# Nanobody mutations at a helical site on a phage-associated protein

The target is a phage-associated protein, or possibly one domain of it. The site is mostly helical, with acidic, basic and nonpolar side chains, and the binder is a nanobody that meets it with three loops, CDR1 to CDR3.

Target sequence: MSKLKLAHAATFKTEVKIPVPAGEPVAVEFEFVWMNRKAMDEFADDCDRKDRIDADLVLKITKSWGFEDEFNAENMAYLLDEYPYSGGEIISAFYQAYSAAREKN

Starting nanobody: EVQLVESGGGVVQPGGSLRLSCAASGFTFVVRDMAWYRQAAGIERELIASIGADLTINYVDSVKGRFTISRDNSENTMYLQMNSLRAEDTGLYYCARTKNFDGEVEYWGQGTLVTVSS

Co-folded model of the target and the binder:
């Protein structure tokens, strides 16, 4: 009889649809850090800090991305500046992945 | 400063429809769980629908099938589409930001009045 293993992978991958001007959103794969519920609540509070830097927040939840550009803080900041709705889409995709995983179980 | 501003309330006949909006500001909407509560005269506020940051939706039985909760994270707005309204739906409808997991309300809106009468 197989045993259910409570340990999970440290990350998970999902597609993020990045809004672009005058076109269909572009799907890019992101690898996100697995956060438990307490960590997700703390992340939500971090998003409301007055001294927040949006790129730093998105980097907290992201391990890698499917862009050809190197995954680093400078390029994350560039992405969020050049595609002003991208930050929200990335964060929303992160949260939605938990809902999708629960439904498949 | 956290603000939740409801709109869309009004007077409608039984069987009618209304769409409520909750405009949120002063916090990062996309990471927060949200809910609609209502309060009839002489009764405590009651949860009627919730929508999580993960888009998980729950309804109480009395509104299931008639009300639809939704959110637009790009507009920082939550909605409640109310169809097949009944007299017992009359009350003050509140937008709320809630804690994840336990559903405790952190912030309340001012409320928008819905009156269902012939």
């Amino acid at each position: 009889m197989s045993k259910l293993k409570l340990a999970h992978a440290a990350t998970f991958k999902t597609e993020v649809k990045i809004p672009v001007p005058a076109g269909e959103p572009v799907a890019v794969e992101f690898e996100f850090v697995w956060m438990n519920r307490k960590a997700m609540d703390e992340f939500a509070d971090d998003c409301d800090r007055k001294d927040r830097i949006d790129a730093d927040l998105v980097l907290k939840i992201t391990k890698s991305w499917g862009f050809e550009d190197e995954f680093n803080a400078e390029n994350m900041a560039y992405l969020l500046d050049e595609y002003p709705y991208s930050g929200g889409e990335i964060i929303s995709a992160f949260y939605q992945a938990y809902s999708a995983a629960r439904e498949k179980n | 400063e956290v603000q939740l501003v409801e709109s869309g309330g009004g007077v409608v006949q039984p069987g009618g429809s209304l769409r409520l909006s909750c405009a949120a500001s002063g916090f990062t909407f996309v990471v927060r769980d949200m809910a609609w509560y209502r309060q009839a005269a002489g009764i405590e506020r009651e949860l009627i629908a919730s929508i999580g940051a993960d888009l998980t939706i729950n309804y109480v039985d009395s509104v299931k099938g008639r009300f639809t909760i939704s959110r637009d994270n790009s507009e920082n707005t939550m909605y409640l589409q109310m169809n097949s309204l009944r007299a017992e739906d009359t009350g003050l409808y509140y937008c709320a930001r809630t804690k994840n997991f336990d559903g405790e309300v952190e912030y309340w809106g001012q409320g928008t009045l819905v009156t269902v009468s012939s």

All structures and effects on binding described here are computational predictions, not measurements. Residues are numbered sequentially along each chain, without an antibody scheme. Every mutation is in the nanobody, and each mutant is made from and compared with the best design so far, called the reference.

## Around target Asp48, Ile91 and Tyr95

Arg97→Pro alters a CDR3 residue that only grazes target Asp48. The mutant scores below the reference and has no reliable pose. With so little contact at stake, the likelier cause is that proline distorts the base of the loop.

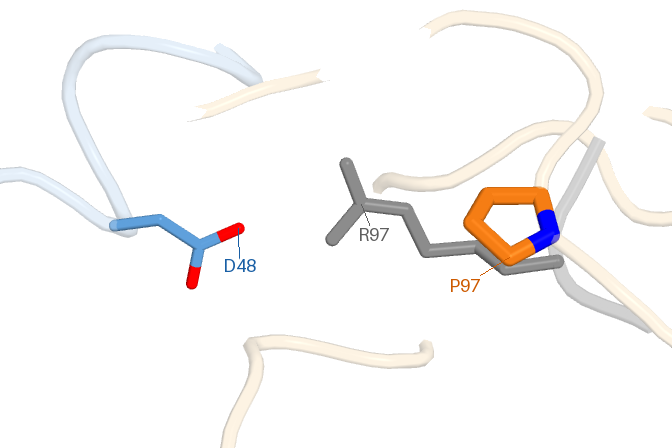
Arg97→Pro beside target Asp48, with the old side chain gray, the new one orange and the target blue. Throughout, dashed lines are the polar contacts of just the one model drawn; some don't hold up in repeat predictions, and the text doesn't count them.

Val31→Trp and Ala53→Ile enlarge two residues that lie against target Tyr95, with Val31 also touching target Ala44 and Cys47. The pair scores below the reference. Its placement is uncertain, and either side chain may be too bulky.

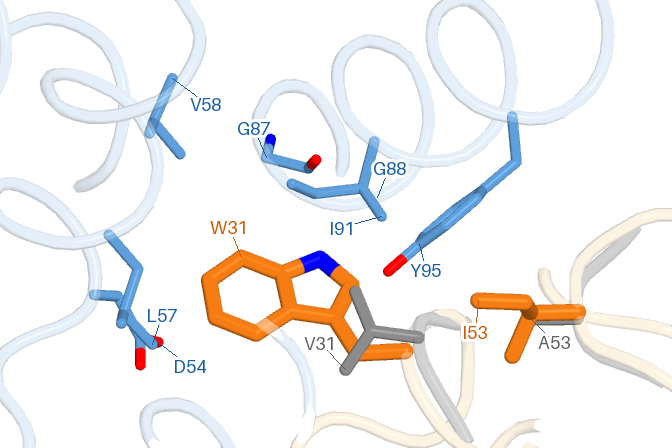
Val31→Trp and Ala53→Ile near target Ile91 and Tyr95, with the old binder laid onto the new pose.

Val30→Trp replaces a CDR1 contact with target Ile91 and Ser92, and Ala53→Tyr a CDR2 contact with target Tyr95. This mutant also scores below the reference. No dependable pose emerges, possibly because the added rings crowd the helix.

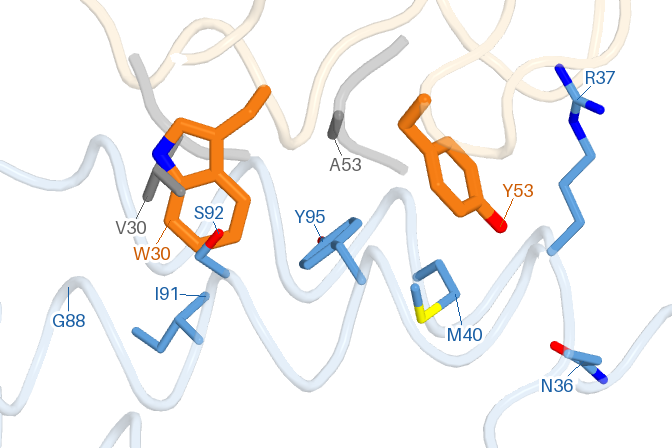
Val30→Trp and Ala53→Tyr near target Ile91, Ser92 and Tyr95.

Val30→Leu lengthens the side chain facing target Ile91 and Ser92. It scores above the reference and is carried forward. Leucine rests on Ile91 alone, and its extra reach probably fits that nonpolar surface better.

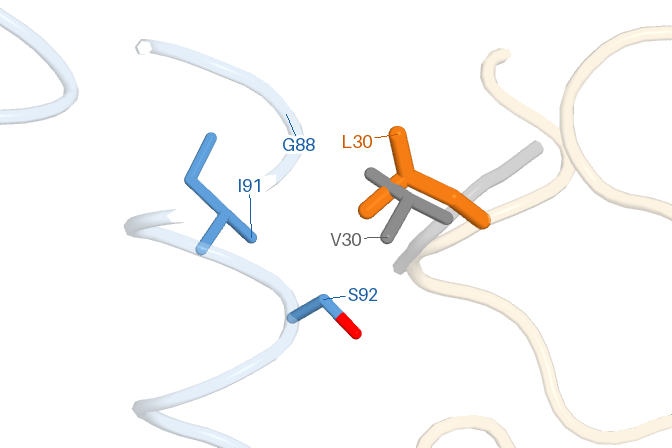
Val30→Leu with target Gly88, Ile91 and Ser92.

## Along the helix from target Asp41 to Asp48

Val31→Trp, at the contact with target Ala44, Cys47 and Tyr95, is now paired with Asp102→Trp, at a CDR3 position with no steady partner. The mutant scores far below the reference and cannot be placed reliably. Crowding at position 31 is plausible, although the two effects are not separated.

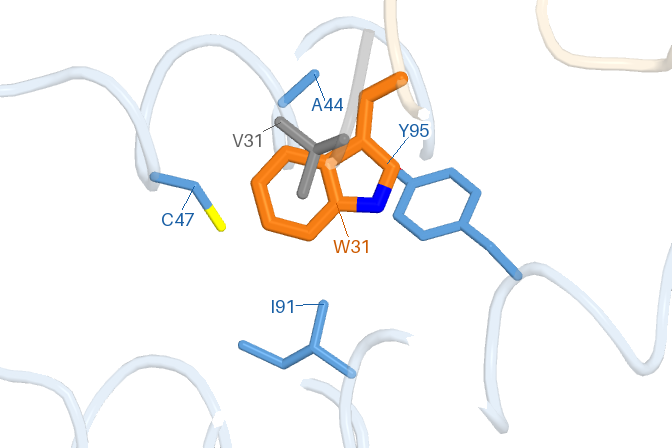
Val31→Trp among target Ala44, Cys47, Ile91 and Tyr95.

Lys99→Asn removes a positive charge in marginal contact with target Asp41. The result scores below the reference. Asparagine makes similarly faint contact, so contacts do not explain the drop, though a longer-range attraction to the acidic helix may be lost.

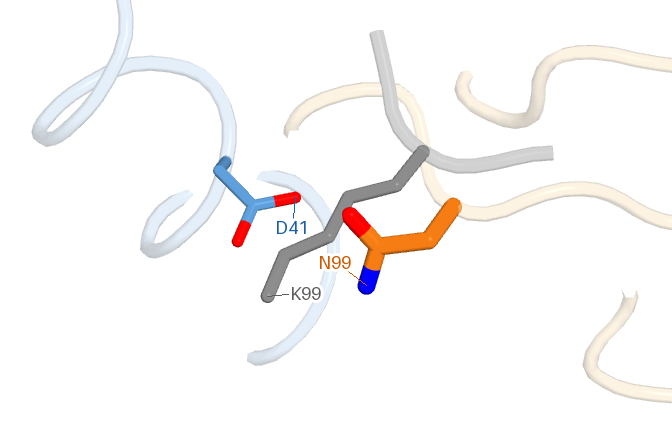
Lys99→Asn beside target Asp41.

Arg32→Lys changes a CDR1 residue that forms salt bridges with target Asp45 and Asp48, lies against target Ala44 and hydrogen-bonds to its backbone. This mutant scores far below the reference, with no trustworthy pose. Because the charge is unchanged, the site probably depends on arginine's broad guanidinium group, which can engage several acceptors at once.

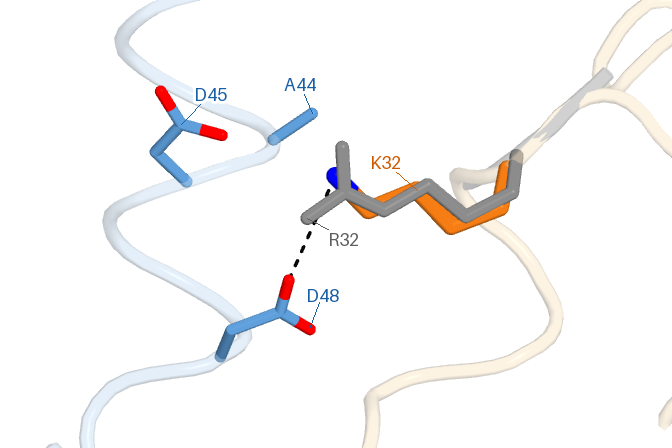
Arg32→Lys with target Ala44, Asp45 and Asp48.

Thr28→Glu replaces a residue hydrogen-bonded to target Asp48 and the Cys47 backbone, while Val31→Ile extends the contact with target Ala44, Cys47 and Tyr95. Together they score far below the reference, and the pose is unresolved. Glutamate may repel Asp48, isoleucine may overfill its space, or both.

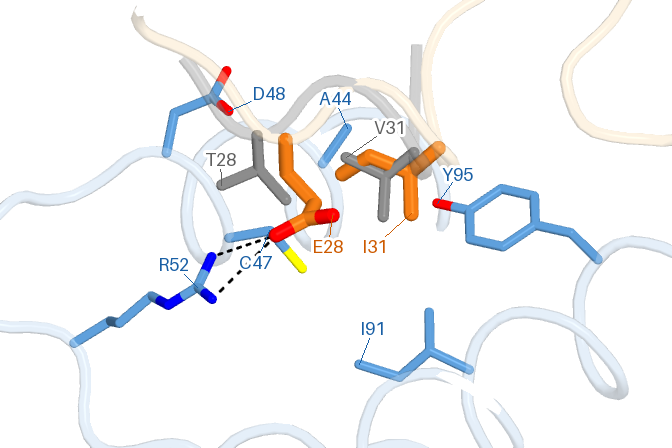
Thr28→Glu and Val31→Ile near target Ala44, Cys47, Asp48 and Tyr95.

## Around target Tyr95, Ser99 and Asp41

Asp54→Trp puts a large ring in CDR2, where aspartate lies against target Tyr95 and Ser99. It scores far below the reference. The new contacts cannot be assigned with confidence, but tryptophan probably lacks room against the helix.

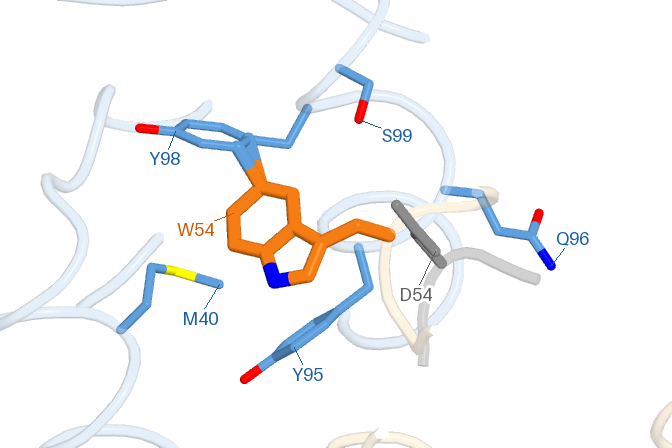
Asp54→Trp near target Tyr95, Gln96, Tyr98 and Ser99.

Asp54→Ser shortens that same contact, alongside Val31→Phe at the position touching target Ala44, Cys47 and Tyr95. The combination scores far below the reference and yields no credible pose. Excess bulk at position 31 would fit the earlier mutants, but this pair alone cannot establish it.

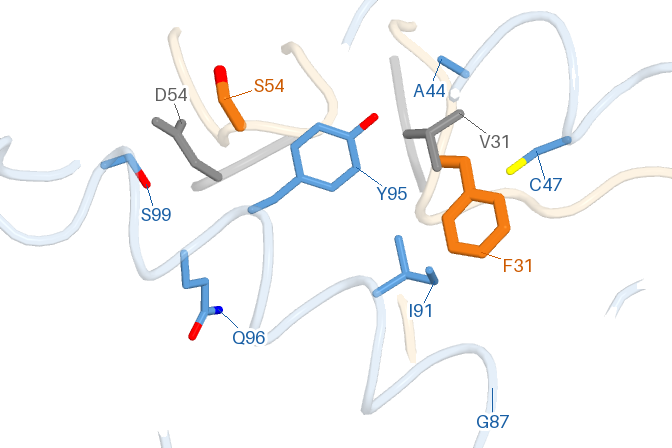
Val31→Phe and Asp54→Ser near target Ala44, Cys47, Tyr95 and Ser99.

Asp54→Ser is next combined with Asn100→Phe, which replaces a CDR3 residue hydrogen-bonded to target Asp41. The mutant scores above the reference, and both mutations are kept. Phe100 contacts target Arg37, Met40, Asp41 and Tyr95, and its backbone hydrogen-bonds to Asp41. Ser54 only brushes target Tyr95, Gln96 and Ser99. Burial of the ring is a likely benefit, although neither mutation is tested alone.

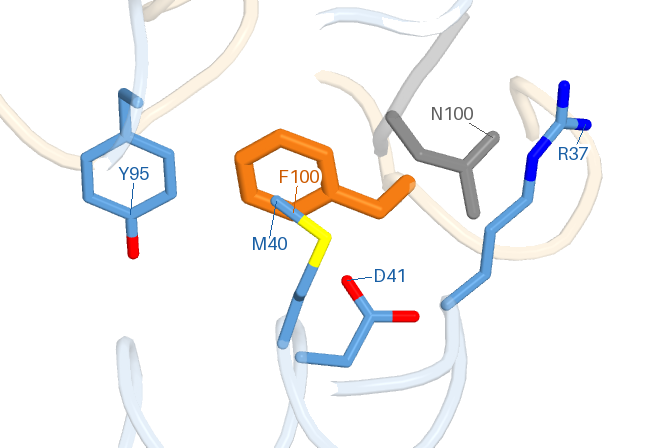
Asn100→Phe among target Arg37, Met40, Asp41 and Tyr95.

Val31→Leu alters the contact with target Ala44, Cys47 and Tyr95, and Thr56→Ile replaces a hydrogen-bond partner of target Ser99. This pair scores far below the reference, with no settled placement. Leucine may be too long for the space, and the missing hydroxyl could also matter.

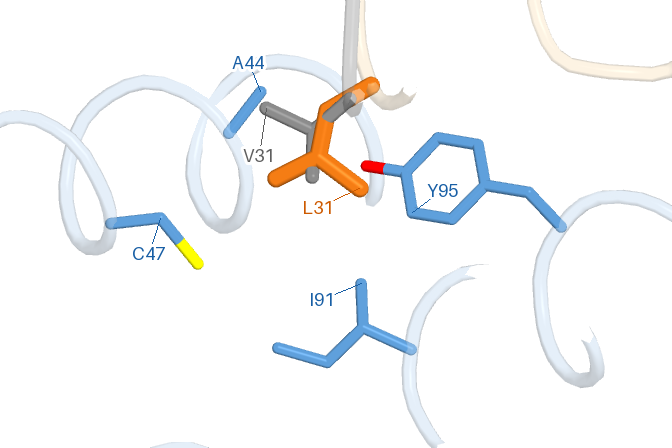
Val31→Leu among target Ala44, Cys47, Ile91 and Tyr95.

## Around target Arg37 and Arg102

Phe100→Arg swaps the ring touching target Arg37, Met40, Asp41 and Tyr95 for a flexible cation. The mutant scores below the reference. Arg100 retains only the Met40 contact, and hydrogen bonds disappear between nanobody Thr56 and target Ser99 and between the nanobody Phe101 backbone and target Asp41. Arginine probably fills the space less well and may be repelled by Arg37.

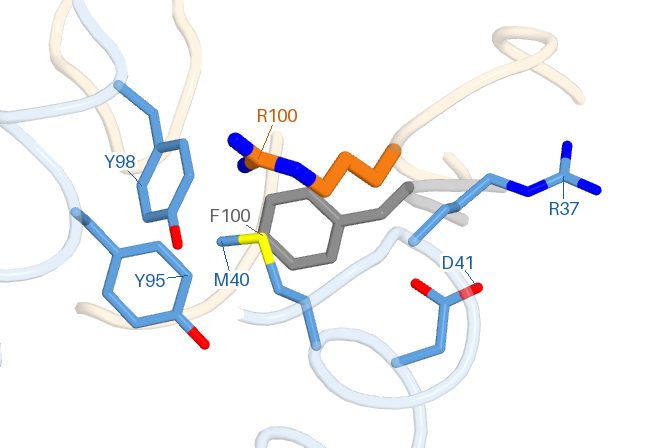
Phe100→Arg near target Arg37, Met40, Asp41 and Tyr95.

Thr56→Tyr changes the residue bonded to target Ser99, while Phe101→Asp changes one that leans on target Lys38 and hydrogen-bonds through its backbone to target Asp41. The pair scores above the reference and takes its place. Tyr56 lies against target Arg102 and Glu103. Asp101 forms salt bridges with target Arg37 and Arg102, and the backbones of nanobody Phe100 and Asp101 both hydrogen-bond to Arg37. Charge pairing and broader aromatic contact may both contribute.

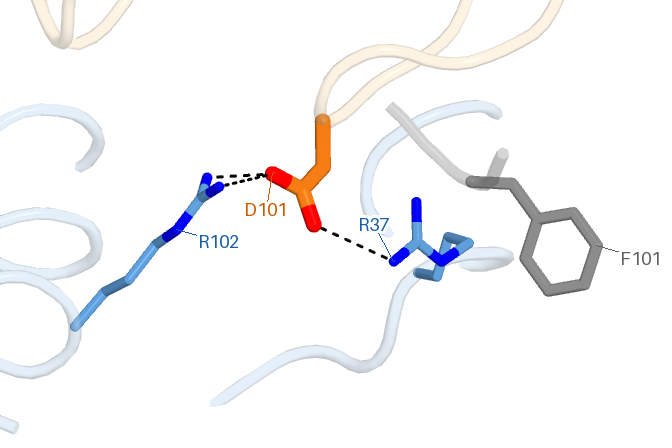
Phe101→Asp with target Arg37 and Arg102, with the old binder laid onto the new pose.

## Contacts at target Cys47, Gln96 and Met40

Thr28→Ile removes the hydroxyl bonded to target Asp48 and the Cys47 backbone, and Ala53→Val enlarges a contact with target Tyr95. The mutant scores below the reference. Ile28 touches both of threonine's partners but keeps only the hydrogen bond from its own backbone to Asp48, while Val53 still meets Tyr95. Lost hydrogen bonds are a plausible cost, as is crowding at position 53.

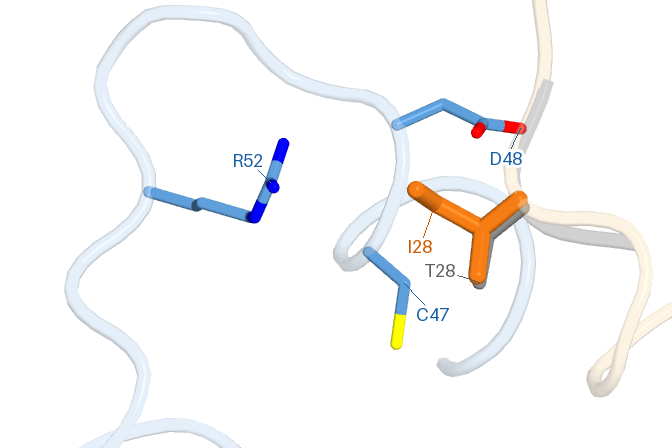
Thr28→Ile with target Cys47, Asp48 and Arg52.

Leu55→Tyr replaces a residue that skims target Gln96. With it, Phe100→Tyr adds a hydroxyl to the ring now lying against target Arg37, Met40 and Tyr98. The result scores far below the reference. Tyr55 settles against Gln96, but Tyr100 touches only Arg37, and nanobody Asp101 loses its close packing and backbone hydrogen bond with that arginine. The hydroxyl may displace CDR3, although an effect of Tyr55 cannot be excluded.

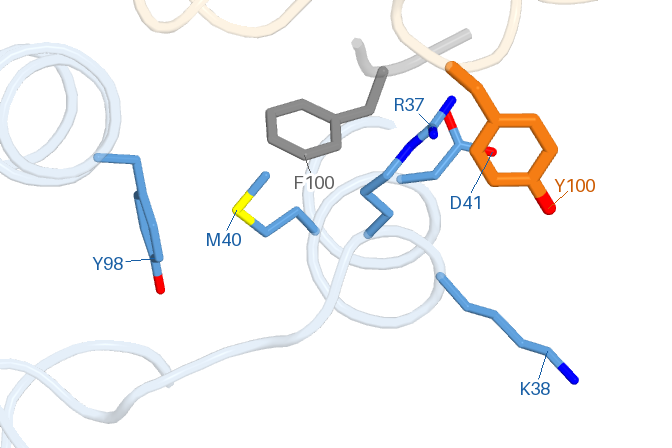
Phe100→Tyr near target Arg37, Met40, Asp41 and Tyr98.

Thr28→His changes the hydrogen-bond partner of target Cys47 and Asp48, and Lys99→Thr shortens a side chain now resting on target Asp41. This mutant scores below the reference. His28 bonds to the backbones of target Cys47 and Lys50 but lacks the side-chain bond to Asp48, and Thr99 scarcely reaches Asp41. Nanobody Asp101 also loses its salt bridge with target Arg102, and Phe100 its backbone bond to target Arg37. These losses appear to outweigh the new CDR1 contacts.

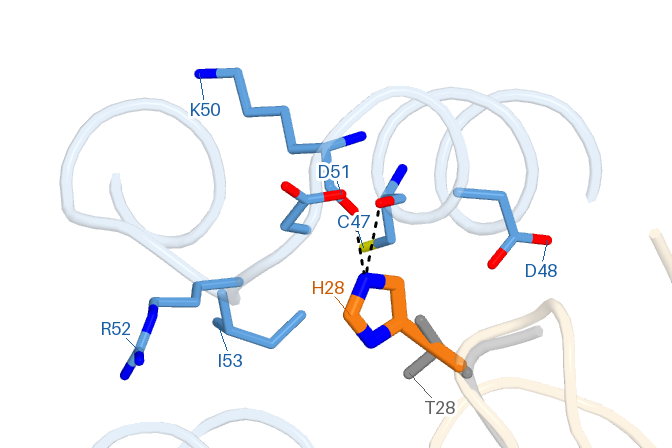
Thr28→His near target Cys47, Asp48, Lys50 and Arg52.

## The whole interface

The best design of the series carries Val30→Leu, Asp54→Ser, Thr56→Tyr, Asn100→Phe and Phe101→Asp. It scores far above the starting nanobody, and its interface is predicted with moderate confidence.

Final nanobody: EVQLVESGGGVVQPGGSLRLSCAASGFTFLVRDMAWYRQAAGIERELIASIGASLYINYVDSVKGRFTISRDNSENTMYLQMNSLRAEDTGLYYCARTKFDDGEVEYWGQGTLVTVSS

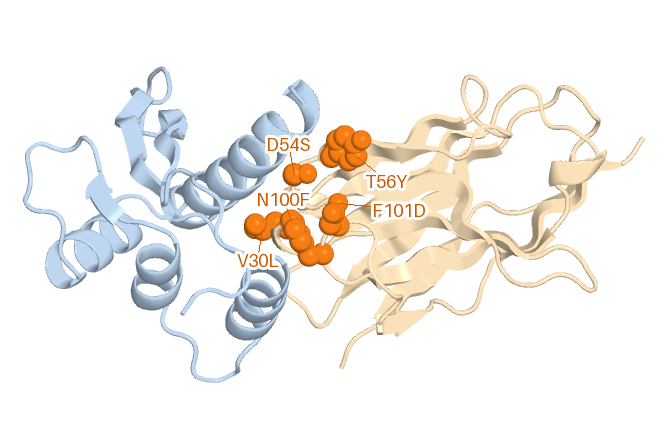
The whole final complex, with the target pale blue, the nanobody pale orange and side chains that differ from the start as orange spheres.

In CDR1, the predictions favor Thr28 and Arg32 for their polar contacts around target Asp48, and leucine at position 30 against target Ile91. Small side chains at positions 31, 53 and 54 appear to suit the surface around target Tyr95. Every mutant that enlarges one scores below its reference, although positions 31 and 53 are never changed alone.

In CDR3, the predictions favor lysine at 99 near target Asp41 and phenylalanine at 100 against target Arg37, Met40 and Tyr98. Aspartate at 101, between target Arg37 and Arg102, is favored together with tyrosine at CDR2 position 56. The choices to avoid, as modelled, are lysine at 32, tryptophan at 54, proline at 97, asparagine at 99 and arginine at 100. Paired mutations also argue against tyrosine at 100, replacing Thr28, and added bulk at 31 or 53.